Design review of an antibody Fv against a MazG catalytic core protein

The target was a Micromonosporaceae protein with a putative NTP pyrophosphohydrolase MazG catalytic core, possibly shown as a single domain: MTAHETLATAARRIAGQLDTRGNPNLKGLPETLCRALKVQEEAGELAQAVIGVLGQNPRKGVTHTWEDVIAEAIDVAMSALVFAETVLADDPTGLDDRLDYHLDRLRRRAAASGAPEIGLHTEGTNDRQWAA

The starting Fv was: VH: QVQLTESGPGLVAPSQSLSITCTVSGFSLTDYGVHWVRQPPGKGLEWLVVILHKGSTQYNSALKSRLSISKDNSKSQVFLKMNSLQTDDTAMYYCARNGSMDYWGQGTTLTVSS VL: DIELTQSPATLSVTPGDSVSLSCRASQSVEEFLHWYQQKSHESPRLLIKYVRILESGIPSRFSGSGSGTDFTLSINSVETEDFGMYFCQQAYGVPLTFGGGTKLEIK

The site centred on the target's Asp90–Thr93 loop. The heavy chain covered this loop and reached helical residues including Arg12, Asp19 and Glu85, while the light chain lay mainly along the charged helical stretch from Asp97 to Arg108. Numbering is sequential along each chain, and residues without a chain label belong to the target. All structures and binding outcomes here came from computation, not experiment.

Round 1 changed heavy-chain Lys54 to Arg and Gly99 to Phe, and the variant was predicted to fall far short of the baseline, the best design so far. The lysine had formed a salt bridge with Asp19, and the glycine a backbone hydrogen bond with Pro92. No reliable pose emerged. Arginine keeps the charge, so a bulky ring so near the target loop seemed the likelier problem.

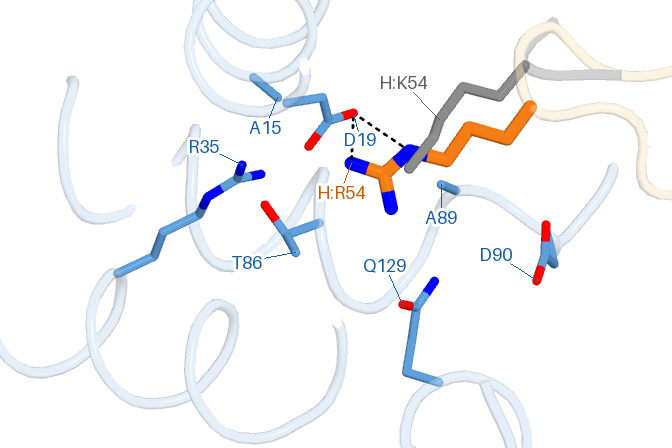
Heavy-chain Lys54 to Arg near Asp19 and Ala89, with old side chains gray, new ones orange and target residues blue. In every panel, a dashed line is a polar contact in that particular model; some don't hold up in repeat predictions, and the text doesn't count them.

With light-chain Glu31 to Leu and Ala91 to His in round 2, predicted association was less favorable than the baseline's. The leucine still touched Tyr101 but gave up the glutamate's hydrogen bond to it and salt bridge with Arg108. The histidine lay against Pro92 and Thr93, where alanine had only grazed Thr93, but this apparently did not repay the polar losses.

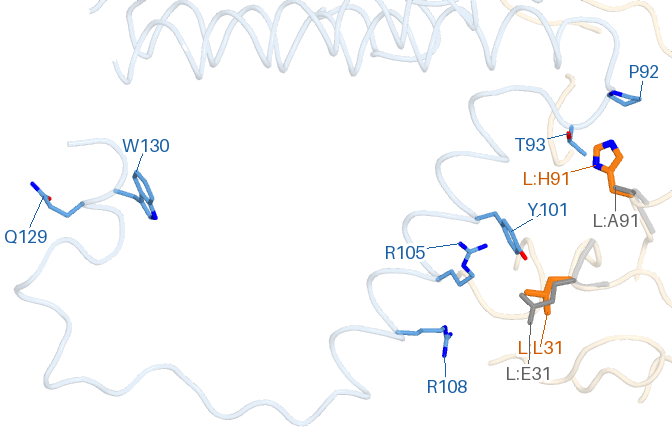
Light-chain Glu31 to Leu and Ala91 to His, with Pro92, Thr93, Tyr101 and Arg108.

Carrying heavy-chain Asp31 to Tyr, Leu52 to Ile and Ser100 to Ile, the round 3 variant had a far weaker modelled interaction. The old residues had made, respectively, a backbone hydrogen bond to Arg12, packing against Asp90 and hydrogen bonds to Asp97. Isoleucine lacks serine's hydroxyl, but without a dependable pose the cause remained open.

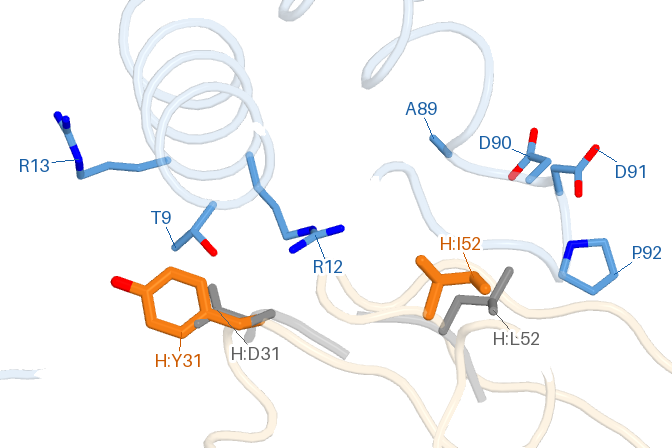
Heavy-chain Asp31 to Tyr and Leu52 to Ile, with Arg12, Arg13 and Asp90.

In round 4, heavy-chain Gln58 to Leu and Asn98 to His reduced predicted affinity. The amides had hydrogen-bonded to the backbones of Asp90 and Pro92, respectively. The leucine hardly reached Asp90, and the histidine only rested against Pro92 and Thr93. Losing both bonds may have outweighed new light-chain contacts with Arg128.

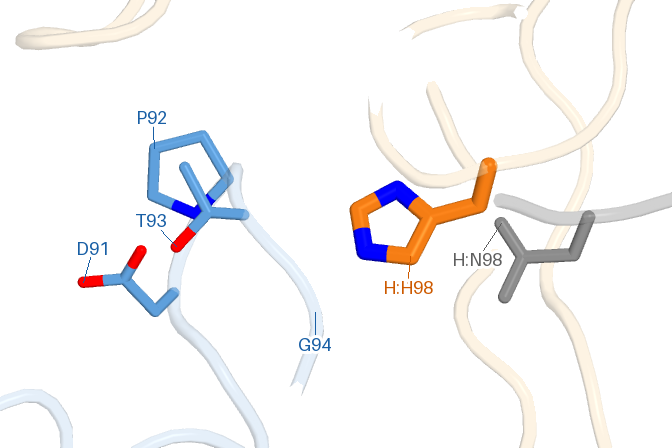
Heavy-chain Asn98 to His beside Pro92 and Thr93.

With light-chain Glu31 to Gly and Lys49 to Gln in round 5, computed affinity fell sharply. No convincing complex was found. The mutations removed the charges that had paired with Arg108 on one side and Asp97 and Asp100 on the other, plausibly weakening two anchors at once.

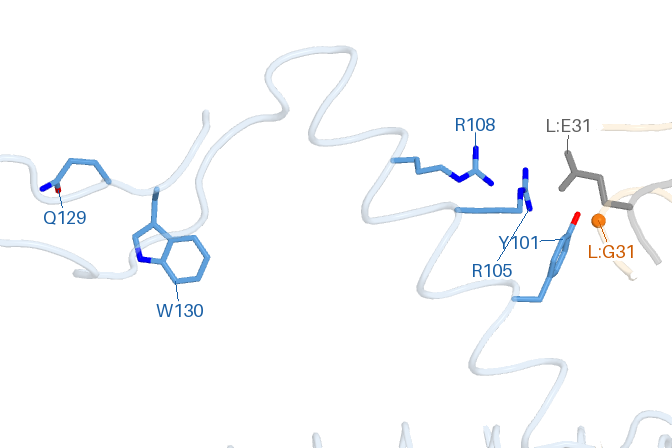
Light-chain Glu31 to Gly near Tyr101 and Arg108.

Round 6 tried light-chain Lys49 to Tyr and Tyr50 to Arg, and predicted affinity was higher than the baseline's. The new tyrosine traded the lysine's salt bridges for a hydrogen bond to Asp100. The arginine kept its predecessor's packing on Asp97 and Tyr101 and added a salt bridge with Asp97, though it sat near the like-charged Arg98. Moving the positive charge along one position apparently still suited this acidic patch, even as heavy-chain hydrogen bonds to Asp96 and Asp97 disappeared. Both mutations were kept.

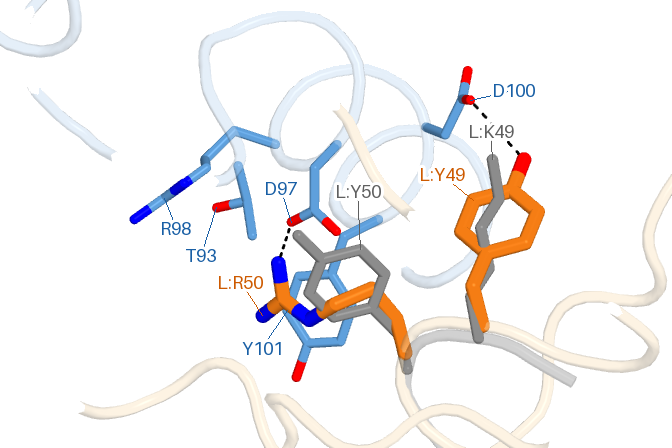
Light-chain Lys49 to Tyr and Tyr50 to Arg, with Asp97, Arg98, Asp100 and Tyr101.

Round 7 combined heavy-chain Leu52 to Phe and Thr57 to Pro with light-chain Arg50 to Leu, and was predicted to outperform the baseline. The phenylalanine spread across Asp90, Asp91 and Pro92, whereas its predecessor had met only Asp90. The new light-chain leucine gave up the Asp97 salt bridge but avoided the repulsion from Arg98 and extended its packing to Thr93. Heavy-chain position 57 had no lasting contact before or after. Broader packing and restored heavy-chain hydrogen bonds may explain the gain, and all three mutations entered the baseline.

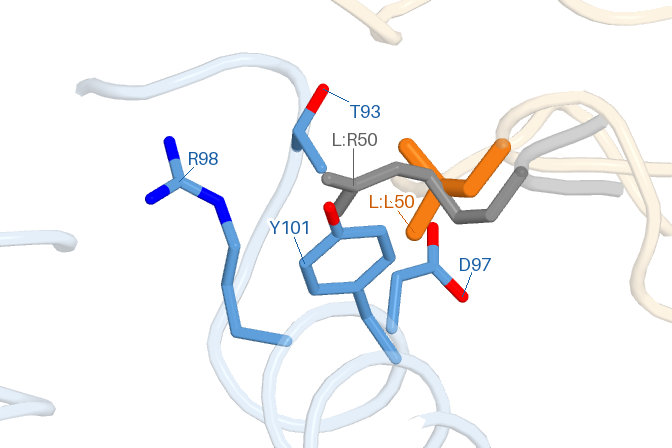
Light-chain Arg50 to Leu among Thr93, Asp97, Arg98 and Tyr101.

For heavy-chain Gly99 to Ile with light-chain Ala91 to Leu in round 8, modelled association was strongly disfavored. The variant could not be placed reliably. The glycine had bonded to the Pro92 backbone and the alanine had just brushed Thr93, so two branched side chains may have crowded the loop.

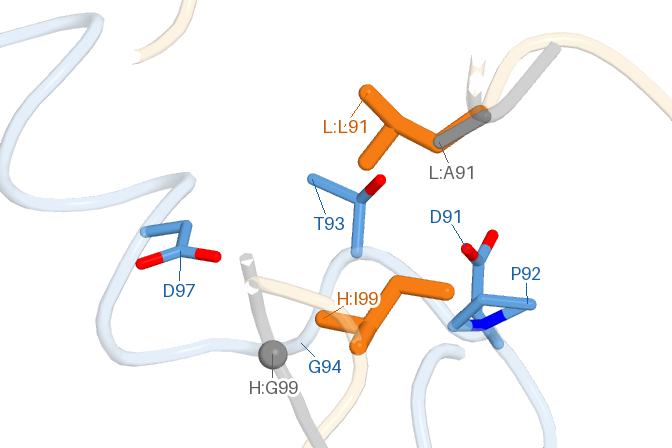
Heavy-chain Gly99 to Ile and light-chain Ala91 to Leu, laid onto the earlier pose near Pro92 and Thr93.

Carrying heavy-chain Ser56 to Gly and Ser100 to Ile, the round 9 variant was expected to bind far more weakly. The first serine had hydrogen-bonded to Asp90, and the second, through its backbone, to Asp97. As in round 3, a variant with isoleucine at heavy-chain position 100 had no trustworthy pose, hinting that a bulky nonpolar group suited this spot poorly.

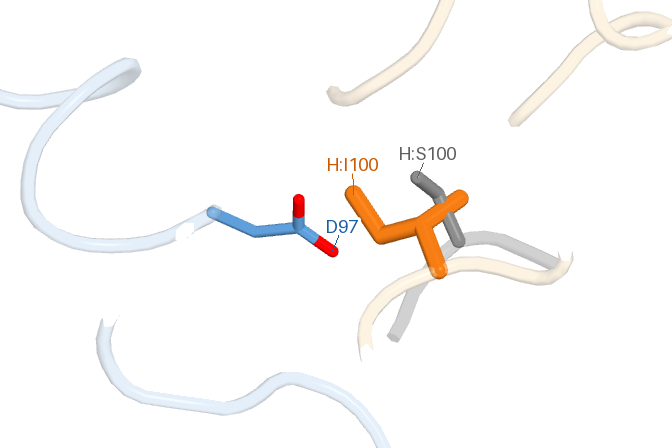
Heavy-chain Ser100 to Ile, laid onto the earlier pose beside Asp97.

In round 10, heavy-chain Ser56 to Lys with light-chain Tyr49 to Lys and Arg52 to Glu left predicted affinity about unchanged. The light-chain lysine regained salt bridges with Asp97 and Asp100. The glutamate turned repulsion from Arg108 into a salt bridge, but sat near the like-charged Asp104. The heavy-chain lysine touched Asp90 without the serine's hydrogen bond, and bonds to Pro92 and Tyr101 lapsed elsewhere. Gains and losses seemingly cancelled, and the baseline stood.

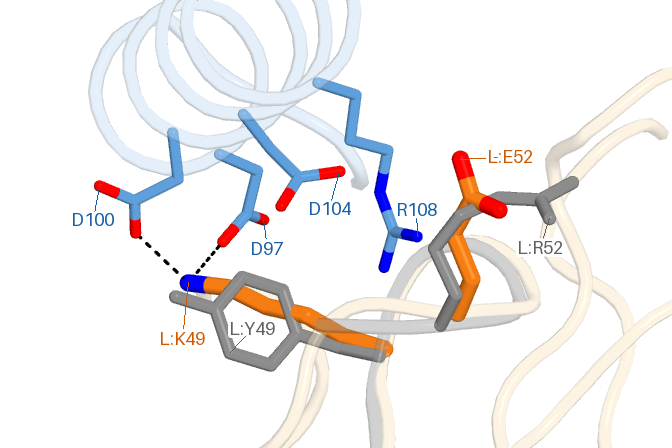
Light-chain Tyr49 to Lys and Arg52 to Glu, with Asp97, Asp100, Asp104 and Arg108.

With heavy-chain Phe52 to Leu and Ser56 to Leu plus light-chain Leu50 to Lys in round 11, computed affinity dropped steeply. The mutations removed the ring covering Asp90–Pro92, the hydroxyl bonded to Asp90 and the nonpolar side chain against Thr93 and Tyr101. No credible pose remained to separate their effects.

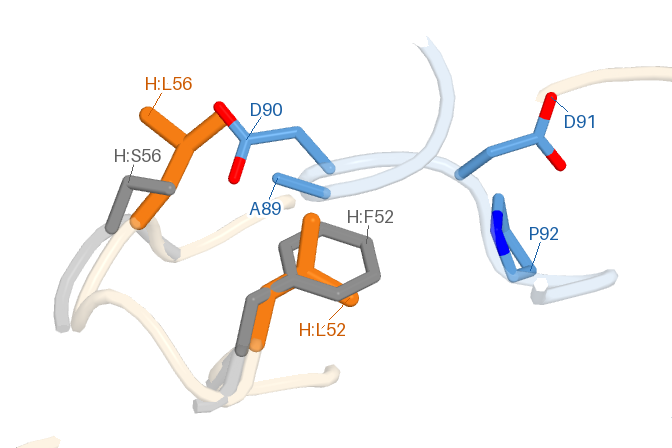
Heavy-chain Phe52 to Leu and Ser56 to Leu, laid onto the earlier pose by Asp90, Asp91 and Pro92.

Round 12 changed heavy-chain His35 to Asp, Asn98 to Ser and Gly99 to Ser, and predicted affinity was far lower. All three had bordered Pro92, the histidine only marginally. The pose was again uncertain. Even a small replacement for the glycine had now accompanied a large loss, suggesting that its backbone freedom mattered, although added negative charge near an acidic loop could also have hurt.

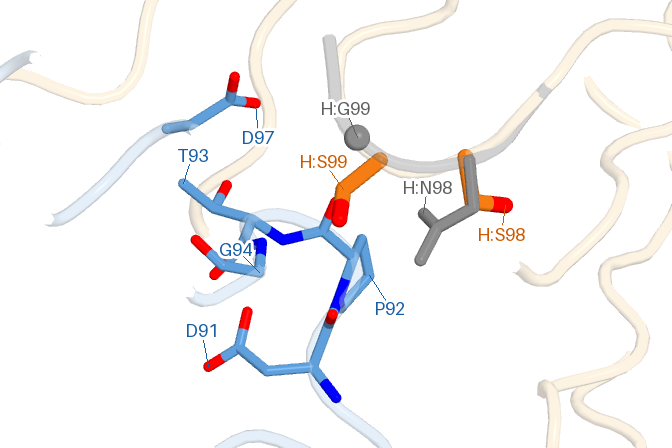
Heavy-chain Asn98 to Ser and Gly99 to Ser, laid onto the earlier pose near Asp91, Pro92 and Thr93.

Round 13 joined heavy-chain Tyr32 to Phe with light-chain Glu31 to Val and Leu50 to Tyr, and was predicted to underperform the baseline by a wide margin. The phenylalanine and valine still touched Asp96 and Tyr101, respectively, but could no longer hydrogen-bond to them. The light-chain tyrosine added contact with Arg98, while heavy-chain Gln58 lost its bond to Asp90. Again, packing seemed a poor substitute for polar contacts.

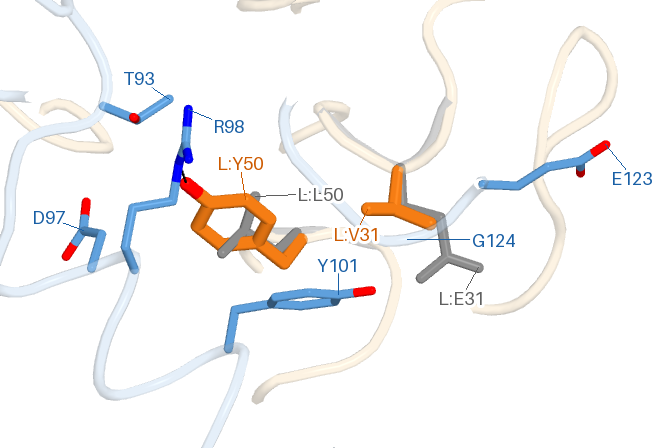
Light-chain Glu31 to Val and Leu50 to Tyr, with the old binder laid onto the new pose near Thr93, Asp97, Arg98 and Tyr101.

For light-chain Glu30 to Lys and Tyr49 to Lys in round 14, predicted association was favored over the baseline. Light-chain Lys49 replaced the tyrosine's hydrogen bond with salt bridges to Asp97 and Asp100. Elsewhere, bonds to Arg13 and Arg108 appeared, while hydrogen bonds to Asp96 and Pro92 were lost. Light-chain position 30 had no persistent contact either way, though its charge reversal may have suited the acidic surface. The same Tyr49 to Lys mutation had been part of a tie in round 10, so credit stayed with the pair, which became the baseline.

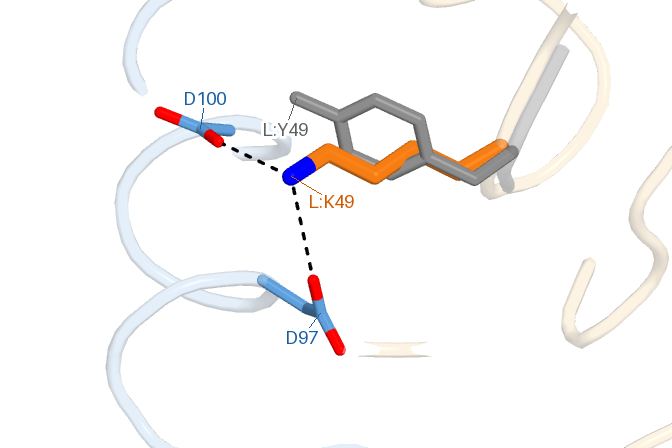
Light-chain Tyr49 to Lys beside Asp97 and Asp100.

Carrying heavy-chain Asp102 to Gly with light-chain Glu55 to Asp and Gly93 to Gln, the round 15 variant roughly matched the baseline in modelled binding. None of these positions consistently touched the target. Hydrogen bonds elsewhere shifted, forming with Asp91 and Asp96 and breaking with Asp90 and Arg108. The mutations were not kept.

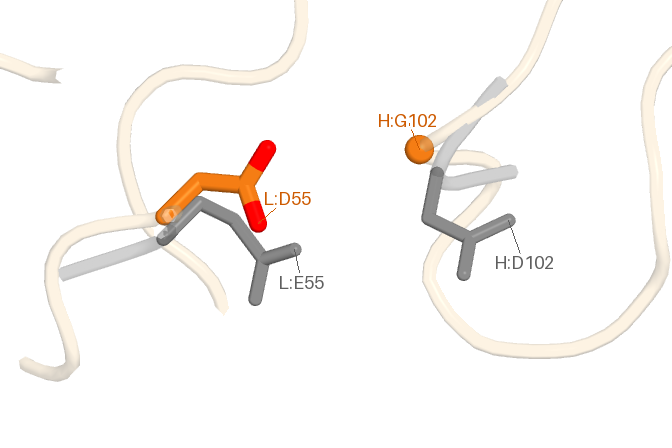
Heavy-chain Asp102 to Gly and light-chain Glu55 to Asp, with no target residue close enough to draw.

The best design came from round 14 and was predicted to bind far better than the start, with a confidently modelled interface. It differed by heavy-chain Leu52 to Phe and Thr57 to Pro, and light-chain Glu30 to Lys and Tyr50 to Leu.

Its sequence was: VH: QVQLTESGPGLVAPSQSLSITCTVSGFSLTDYGVHWVRQPPGKGLEWLVVIFHKGSPQYNSALKSRLSISKDNSKSQVFLKMNSLQTDDTAMYYCARNGSMDYWGQGTTLTVSS VL: DIELTQSPATLSVTPGDSVSLSCRASQSVKEFLHWYQQKSHESPRLLIKLVRILESGIPSRFSGSGSGTDFTLSINSVETEDFGMYFCQQAYGVPLTFGGGTKLEIK

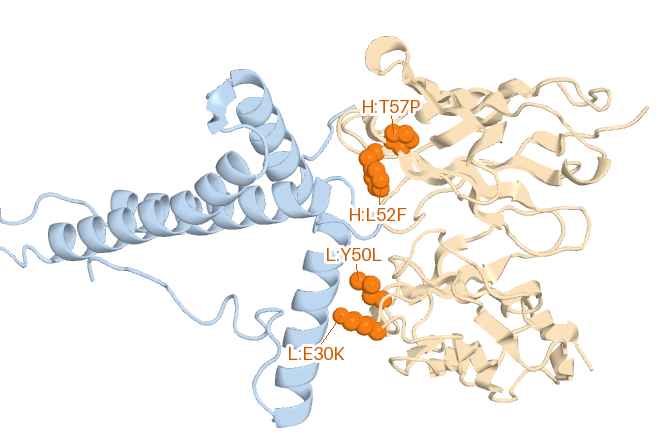
The final complex, with the target pale blue, the binder pale orange and side chains differing from the start as orange spheres.

Every round combined mutations, so single-position preferences remain inferences. At the target loop, the predictions favored an aromatic ring at heavy-chain position 52 over Asp90–Pro92, polar heavy-chain Ser56 and Gln58 facing Asp90, and compact heavy-chain Asn98, Gly99 and Ser100 near Pro92 and Asp97. Heavy-chain Asp31, His53 and Lys54 supplied polar partners for Arg13, Glu85 and Asp19.

Along the helical stretch, they favored a positive charge at light-chain position 49 for Asp97 and Asp100, a medium-sized nonpolar residue at light-chain position 50 against Thr93 and Tyr101, and light-chain Glu31 to hydrogen-bond with Tyr101. They argued against replacing heavy-chain Gly99, adding bulk at heavy-chain Ser100 or light-chain Ala91, and exchanging light-chain Glu31 or the loop's hydrogen-bonding partners for nonpolar side chains.